# Fitting a nanobody to a surface of leucines and charges

The helices of this site on restriction endonuclease subunit S, from Pseudomonadota, mix oily leucines with charged side chains. A binder has to cover the first kind without stranding the second away from water or a polar partner.

The target sequence is: MVYPKLRFPQFKDCEGWRVVRISDLLVEKKRPVKLENETEYCLVTVKRRHGGITLREVAKGKEIKVQSQFRVFTDDFLISKRQIVHCACGVLPEELDGSIVSNEYSVLNAKENVNITFFNYFCHQPIVEKSFLDCSSGIVIEKMLFKLDEWMKQEFYFPKNPKEQQAIADCLSSLDKLINEENEQIGRLKDHKKGLMQQLFPNI

The starting nanobody (VHH) is: QLQLVESGGGLVQAGGSLRLSCTASGSYFLMGWFRQGPGKEREFVAYIMAALDLTYYADSVKGRFTISRDNAKNTLYLQMNSLKSEDTAVYYCAAVPSNPRKYVVWGKGTRVTVSS

Structure prediction before any mutation:
């Protein structure tokens, strides 16, 4: 059990962060969709380096070459199996609700008492980022493929109280909103956020 | 909907001091100051996140500016000391409301002019 250097006052007397398995936090979701030739579908891109998820294109079902497609909804956590070694993962935003992805993505959802926005920031930790590489196989980095079943067995320190998760998520997302308004000092604010995360997340 | 009203701008000589105020009409998670000088892009100045008793300053103002707040008045302050001509700008109060947290709310700005 470990304690962060910085903790919100209302949690200071609570137990520290405990070891959990990723499979205790997330469940894989598979929601097949039967593509209809004239129906338009939103396709998404999960950007590298925690860059978020954006609309890639809108296409009719007849234009989509890979017919095995799956629905994704707000607050799904998406992992690009080929790009996760470059931290291509994120939470599906509300404006992309009901989009589709191929099997090139793992689609996960938070279990009870797990805040997905917090989980997304949790994945920014160097130890978690390293686990993406450790749970990928391939000869060269450009051809590595993520093994979800191996990653789901990985263990990390995690705060079990969803209220603490929400407080940390609110803190970091509020700072991200401020960073997005800054044009010339983005690097310094991003470094500050990185330092704050090191304080909010226990040293391991 | 959260509203922000700035005050305290004006003309001041280099080396002087000025205090800006920003009163919020509701709850916020984070409040801070930005500024936009003549012909420049808007830049970050300082913020306060009261839940963690956390303040942070841009390098250009660190040691000269102090951000603080009065919870009873729901008011944010920016104490600006040792003012320089490059501090001349419109200063904007900004906040991330407690609910919803999707967007930054901006004040109208208050002009600070530092004469040499």
């Amino acid at each position: 059990m470990v304690y962060p250097k910085l903790r919100f006052p209302q949690f200071k007397d609570c137990e520290g962060w405990r070891v959990v398995r990723i499979s205790d936090l997330l469940v894989e979701k598979k929601r097949p969709v039967k593509l209809e030739n004239e129906t338009e579908y939103c396709l998404v891109t999960v950007k590298r380096r925690h860059g978020g998820i954006t609309l890639r294109e809108v296409a009719k079902g007849k234009e989509i070459k890979v017919q095995s497609q799956f629905r994704v909804f707000t607050d799904d956590f998406l992992i690009s199996k080929r790009q996760i070694v470059h931290c291509a993962c994120g939470v599906l935003p509300e404006e992309l609700d009901g989009s589709i992805v191929s099997n090139e993505y793992s689609v996960l959802n938070a279990k009870e008492n797990v805040n997905i926005t917090f989980f997304n920031y949790f994945c920014h930790q160097p130890i978690v980022e390293k686990s993406f590489l450790d749970c990928s196989s391939g000869i060269v980095i450009e051809k590595m493929l993520f093994k979800l079943d191996e990653w789901m067995k990985q263990e990390f320190y995690f705060p079990k109280n969803p209220k603490e998760q929400q407080a940390i998520a609110d803190c970091l997302s509020s700072l991200d909103k401020l960073i997005n308004e800054e044009n010339e000092q983005i690097g310094r604010l991003k470094d500050h956020k990185k330092g704050l995360m090191q304080q909010l997340f226990p040293n391991i | 909907q959260l509203q922000l009203v700035e005050s305290g701008g004006g003309l001041v000589q280099a080396g002087g001091s000025l205090r800006l105020s920003c009163t919020a009409s509701g709850s916020y998670f984070l409040m801070g100051w930005f500024r936009q000088g003549p012909g420049k892009e808007r830049e970050f100045v300082a913020y306060i996140m009261a839940a963690l008793d956390l303040t942070y300053y841009a390098d250009s103002v660190k040691g000269r500016f102090t951000i603080s707040r009065d919870n009873a008045k729901n008011t944010l302050y920016l104490q600006m000391n040792s003012l320089k001509s490059e501090d001349t700008a419109v200063y904007y109060c900004a906040a991330v409301p407690s609910n919803p947290r999707k967007y930054v709310v901006w004040g109208k700005g208050t002009r600070v002019t530092v004469s040499s």

Residues are numbered sequentially along each chain, not by an antibody scheme. All structures and affinity changes here are computed, and none is measured. Each nanobody mutant is made from, and compared with, the current lead, initially the starting design.

## Facing target residues 171 to 178

The first mutant combines M to W at position 49 with Y to D at position 103. Binder M49 rests against target C171, while binder Y103 only grazes target K177. Predicted affinity is lower. No reliable bound structure emerges; tryptophan may be too bulky, but the two effects cannot be separated.

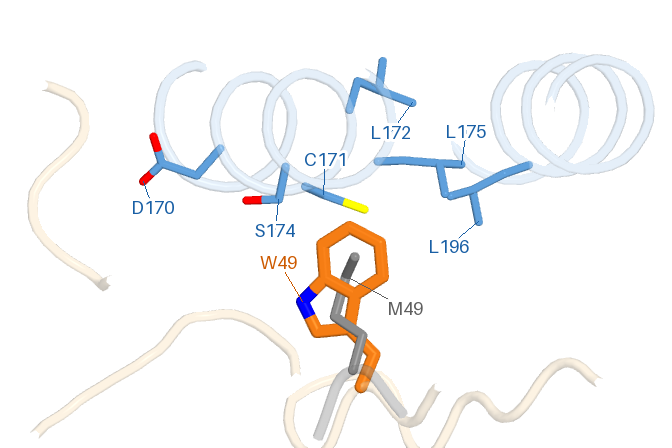
M to W at position 49, with the old side chain gray, the new one orange, and target residues including C171, L175 and L196 blue. The close-ups each come from a single predicted structure, whose polar contacts are dashed; the text goes by what most predictions agree on, which may be fewer bonds.

Binder L30 lies against target S174 and L178. Changing L to M at position 30 is expected to reduce affinity. The mutant's placement is uncertain, so a poorer fit of the longer, more flexible side chain is only a guess.

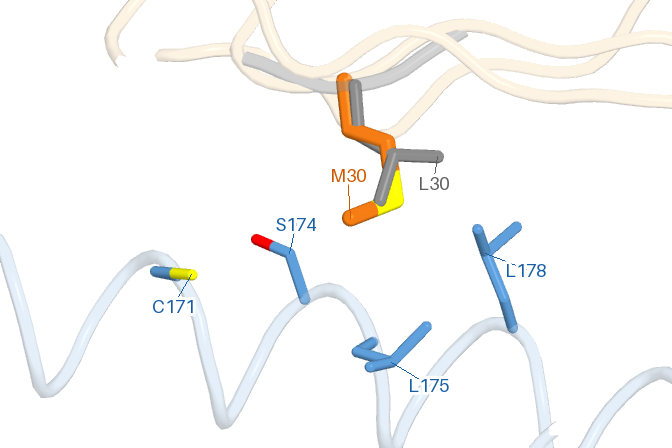
L to M at position 30, beside target C171, S174, L175 and L178.

Next comes M to V at position 49, the contact with target C171. This mutant has lower predicted affinity. Its contacts cannot be assigned with confidence, though a short, branched valine plausibly lacks methionine's reach.

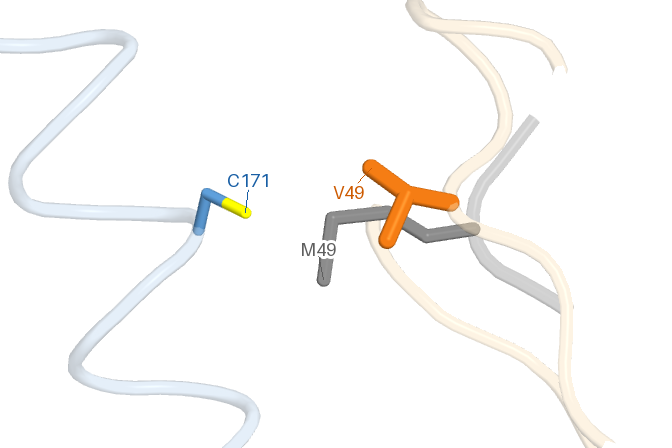
M to V at position 49, with target C171.

L to I at position 30 moves a branch in the side chain touching target S174 and L178. Predicted affinity is higher, and this mutant becomes the current lead. Isoleucine keeps both contacts and adds target L175, suggesting that its shape suits the helix better than leucine or methionine. Elsewhere, binder Y47 gains target L189, while binder F44 loses target L178.

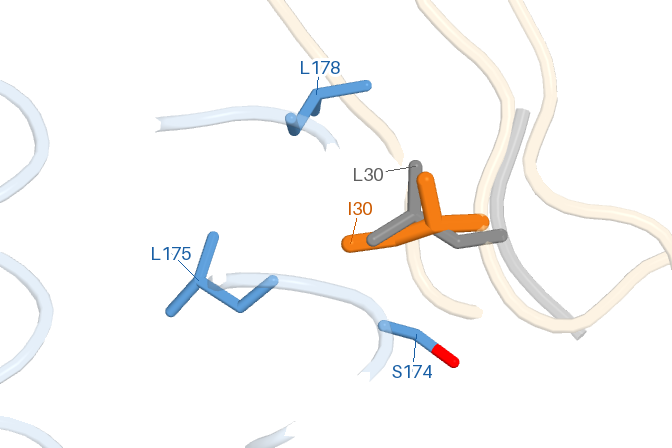
L to I at position 30, against target S174, L175 and L178.

## The tyrosines beside target H192

One mutant pairs A to L at position 51 with Y to D at position 56. Binder A51 touches target F8, and binder Y56 covers target L189 and H192. Predicted affinity is far lower, with no dependable model of the complex. Leucine could crowd the target loop, and aspartate would put a charge against a largely nonpolar patch; either or both may be responsible.

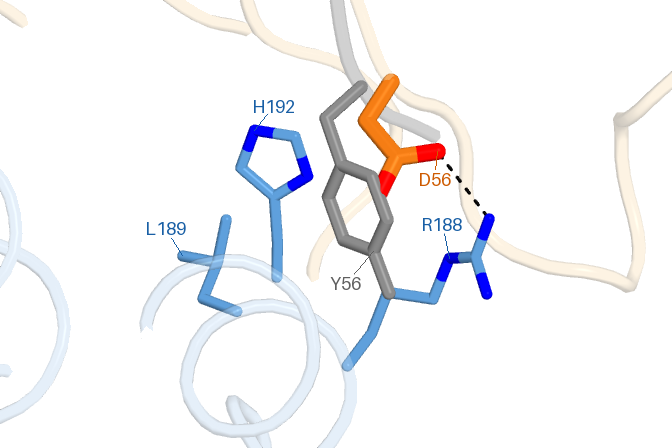
Y to D at position 56, near target R188, L189 and H192.

Y to F at position 47 removes just a hydroxyl. The tyrosine contacts target L175, L178, L189 and H192, and hydrogen-bonds to that histidine. The mutation is expected to reduce affinity. Phenylalanine keeps the leucines but loses the histidine, so the hydroxyl probably anchors the ring. The salt bridge from binder R42 to target E181 also disappears.

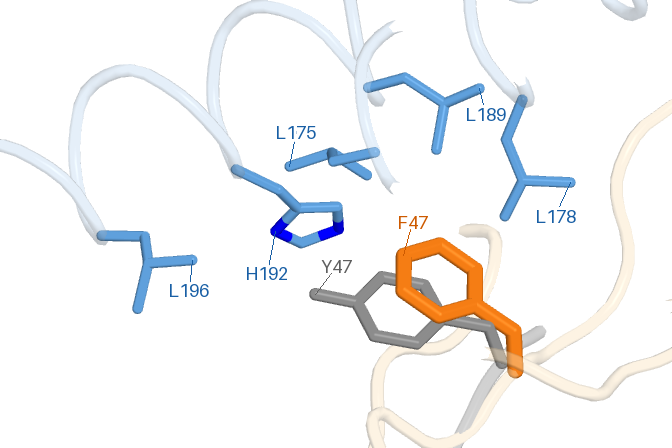
Y to F at position 47, among target L175, L178, L189 and H192.

## The binder loops near target S174 and K177

I to L at position 30 comes together with Y to I at position 103. Binder I30 touches target S174, L175 and L178, while binder Y103 brushes target K177. The pair lowers predicted affinity. The restored leucine loses target L175, and binder I103 remains marginal. That fits the earlier comparison at position 30, although position 103 may contribute.

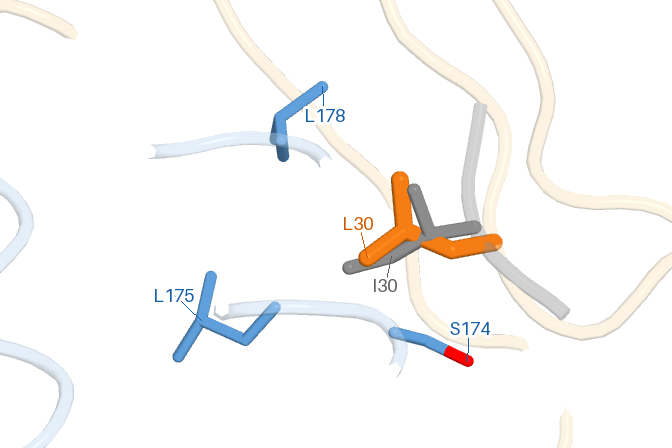
I to L at position 30, with target S174, L175 and L178.

Another mutant joins F to N at position 29 with P to L at position 100. In the current lead, F29 leans on target D170, and P100 has no lasting target contact. Together they are expected to enhance affinity, and both are carried forward. Binder N29 hydrogen-bonds to target S174, while binder L100 lies across target D170, S174 and K177. These gains apparently outweigh the loss of binder I30's contact with target L178 and binder R101's salt bridge to target D170, though neither mutation can claim the credit alone.

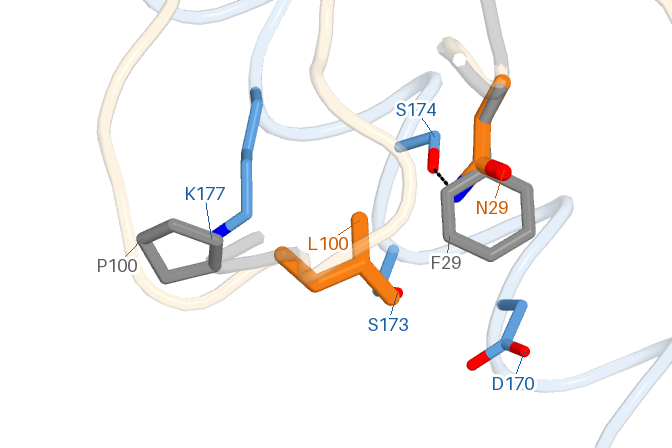
F to N at position 29 and P to L at position 100, near target D170, S173, S174 and K177.

## The leucine patch and its borders

Y to T at position 47 replaces the ring spanning target L175, L178, L189 and H192 with a small hydroxyl-bearing side chain. Predicted affinity is lower. Threonine hardly reaches the patch and makes no hydrogen bond to the histidine. Taken with phenylalanine, this suggests that the position needs a ring that holds its hydroxyl far out.

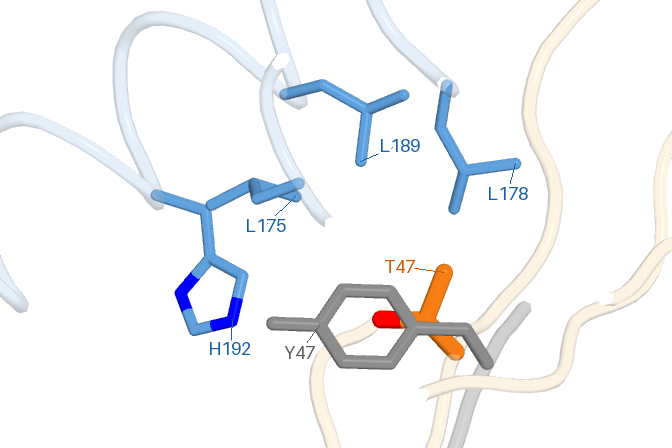
Y to T at position 47, facing target L175, L178, L189 and H192.

M to I at position 49 is combined with K to L at position 102. The methionine touches target C171, while the lysine only skims target K177. Here predicted affinity is far lower. Binder I49 still meets target C171, and binder L102 picks up target S173, but binder R42, Y47 and L54 lose target E181, L178 and L196, respectively. The wider interface may have shifted, through either mutation or both.

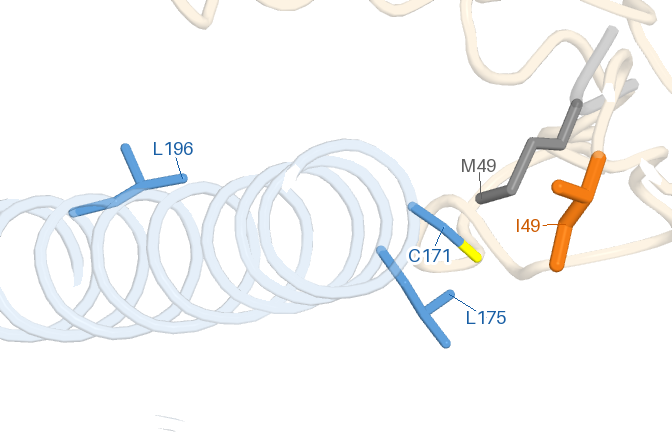
M to I at position 49, beside target C171, L175 and L196.

A to R at position 51 puts a long, charged side chain where a methyl group meets target F8. The change is expected to reduce affinity. Arginine keeps that contact and adds target A167, so the contacts alone do not explain the result. Partly burying its charge may cost more than the extra packing returns.

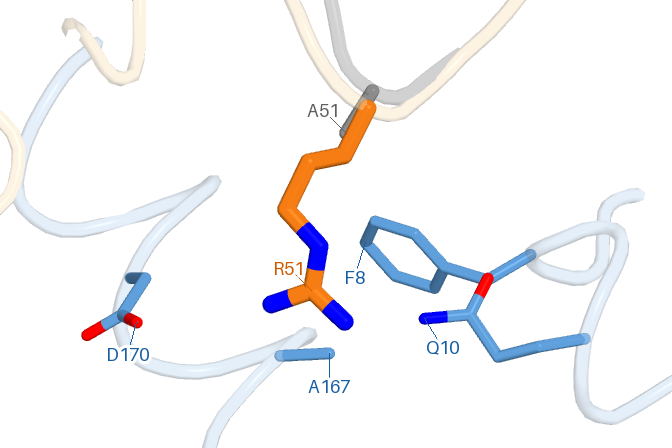
A to R at position 51, with target F8, Q10, A167 and D170.

## The CDR3 loop along target K177

Binder L100 sits against target D170, S174 and K177. With L to H at position 100, predicted affinity is lower. Histidine makes no persistent target contact, much like the earlier proline. A projecting aliphatic side chain seems to suit this spot, perhaps by lying along the hydrocarbon stem of the target lysine.

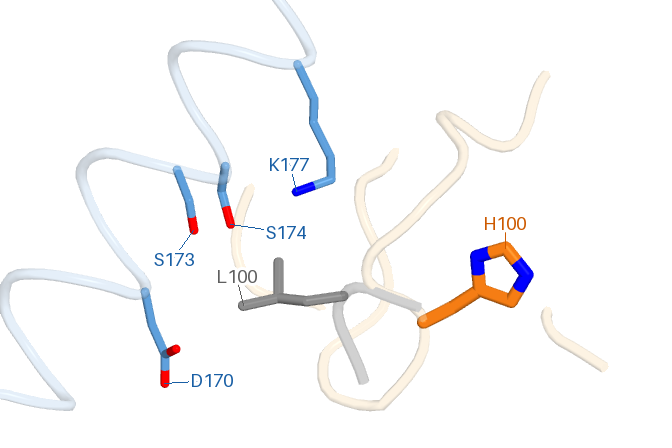
L to H at position 100, near target D170, S173, S174 and K177.

K to L at position 102 now appears alone, replacing the lysine that skims target K177. It is expected to reduce affinity sharply. Leucine contacts target S173 and K177, but binder V96 loses target K177, and binder R42 loses its salt bridge to target E181. Removing a positive charge near an acid-rich helix may be costly. This mutation could account for the earlier double mutant's drop, leaving isoleucine's role at position 49 unresolved.

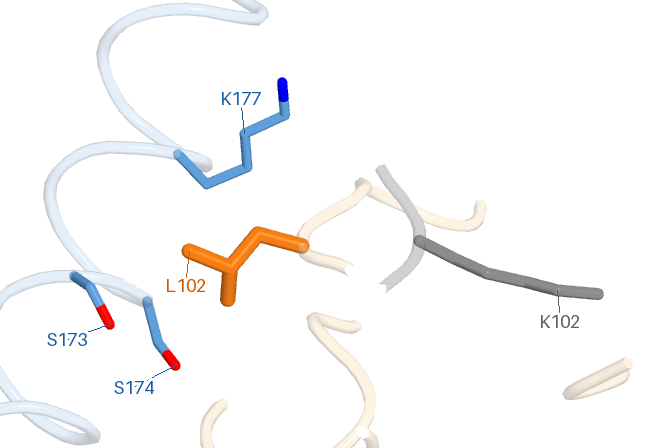
K to L at position 102, beside target S173, S174 and K177.

## Around the rim of the site

M to I at position 49 is paired with A to G at position 51, altering the residues that touch target C171 and F8, respectively. Predicted affinity is much lower. Isoleucine retains the cysteine contact, while glycine only grazes target F8 and P9. Losing alanine's methyl may loosen the loop, and isoleucine's branch may fit poorly, but neither effect is isolated.

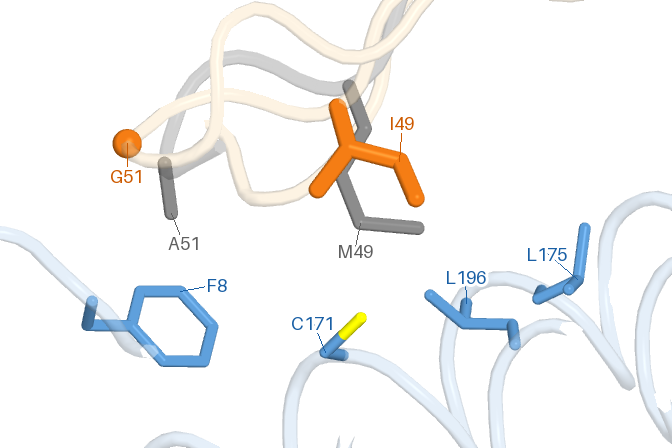
M to I at position 49 and A to G at position 51, with target F8, C171, L175 and L196.

Y to Q at position 56 exchanges the ring covering target L189 and H192 for a flexible amide. The mutant has lower predicted affinity. Glutamine keeps only the histidine, and binder Y47 loses its hydrogen bond to that same residue. The ring at position 56 probably both shields the leucine and supports the neighbouring tyrosine.

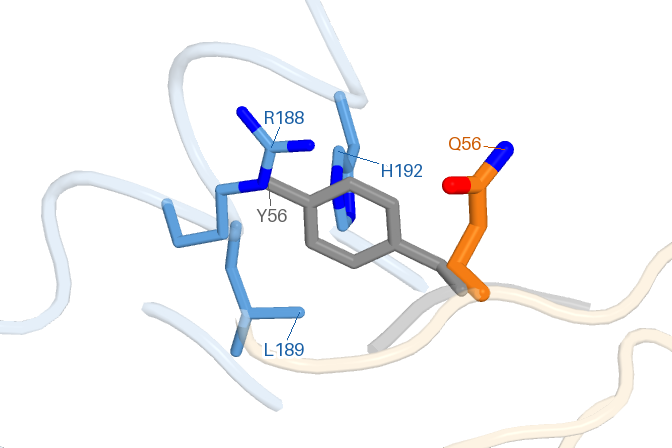
Y to Q at position 56, facing target R188, L189 and H192.

Y to G at position 103 removes a side chain with no stable target contact in the current lead. Predicted affinity is higher, and the mutation is kept. Glycine makes no stable contact either, so the contacts offer no explanation. Extra backbone freedom might help the loop settle.

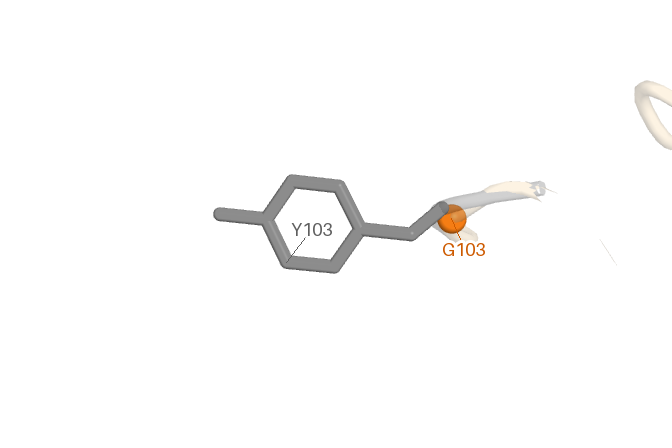
Y to G at position 103, with no target residue close enough to be drawn.

## What this target wants

The best design of the series carries N29, I30, L100 and G103, and its predicted affinity is far higher than that of the start. Its sequence is: QLQLVESGGGLVQAGGSLRLSCTASGSYNIMGWFRQGPGKEREFVAYIMAALDLTYYADSVKGRFTISRDNAKNTLYLQMNSLKSEDTAVYYCAAVPSNLRKGVVWGKGTRVTVSS

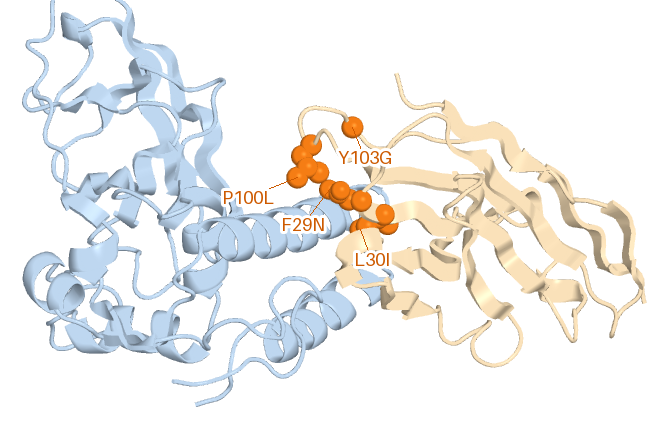
The final complex, with the target pale blue, the binder pale orange, and side chains that differ from the start as orange spheres.

The predictions favor a closely fitted nonpolar core. Binder Y47 and Y56 cover target L189 and H192, with the Y47 hydroxyl bonding to the histidine. Binder I30 reaches target L175, binder M49 meets target C171, and binder L100 lies along target D170, S174 and K177. Against target F8, a small alanine at position 51 is preferred.

Around that core, the confidently modelled final interface pairs binder N29 with target S174, and binder R42, D59 and R101 with the opposite charges of target E181, R188 and E94. The predictions also favor lysine at position 102 and glycine at 103, although neither holds the target directly.

They argue against trimming either tyrosine, replacing the methionine, putting arginine at position 51 or histidine at 100, and trading the lysine at 102 for leucine. At this site, a new local contact does not guarantee higher predicted affinity.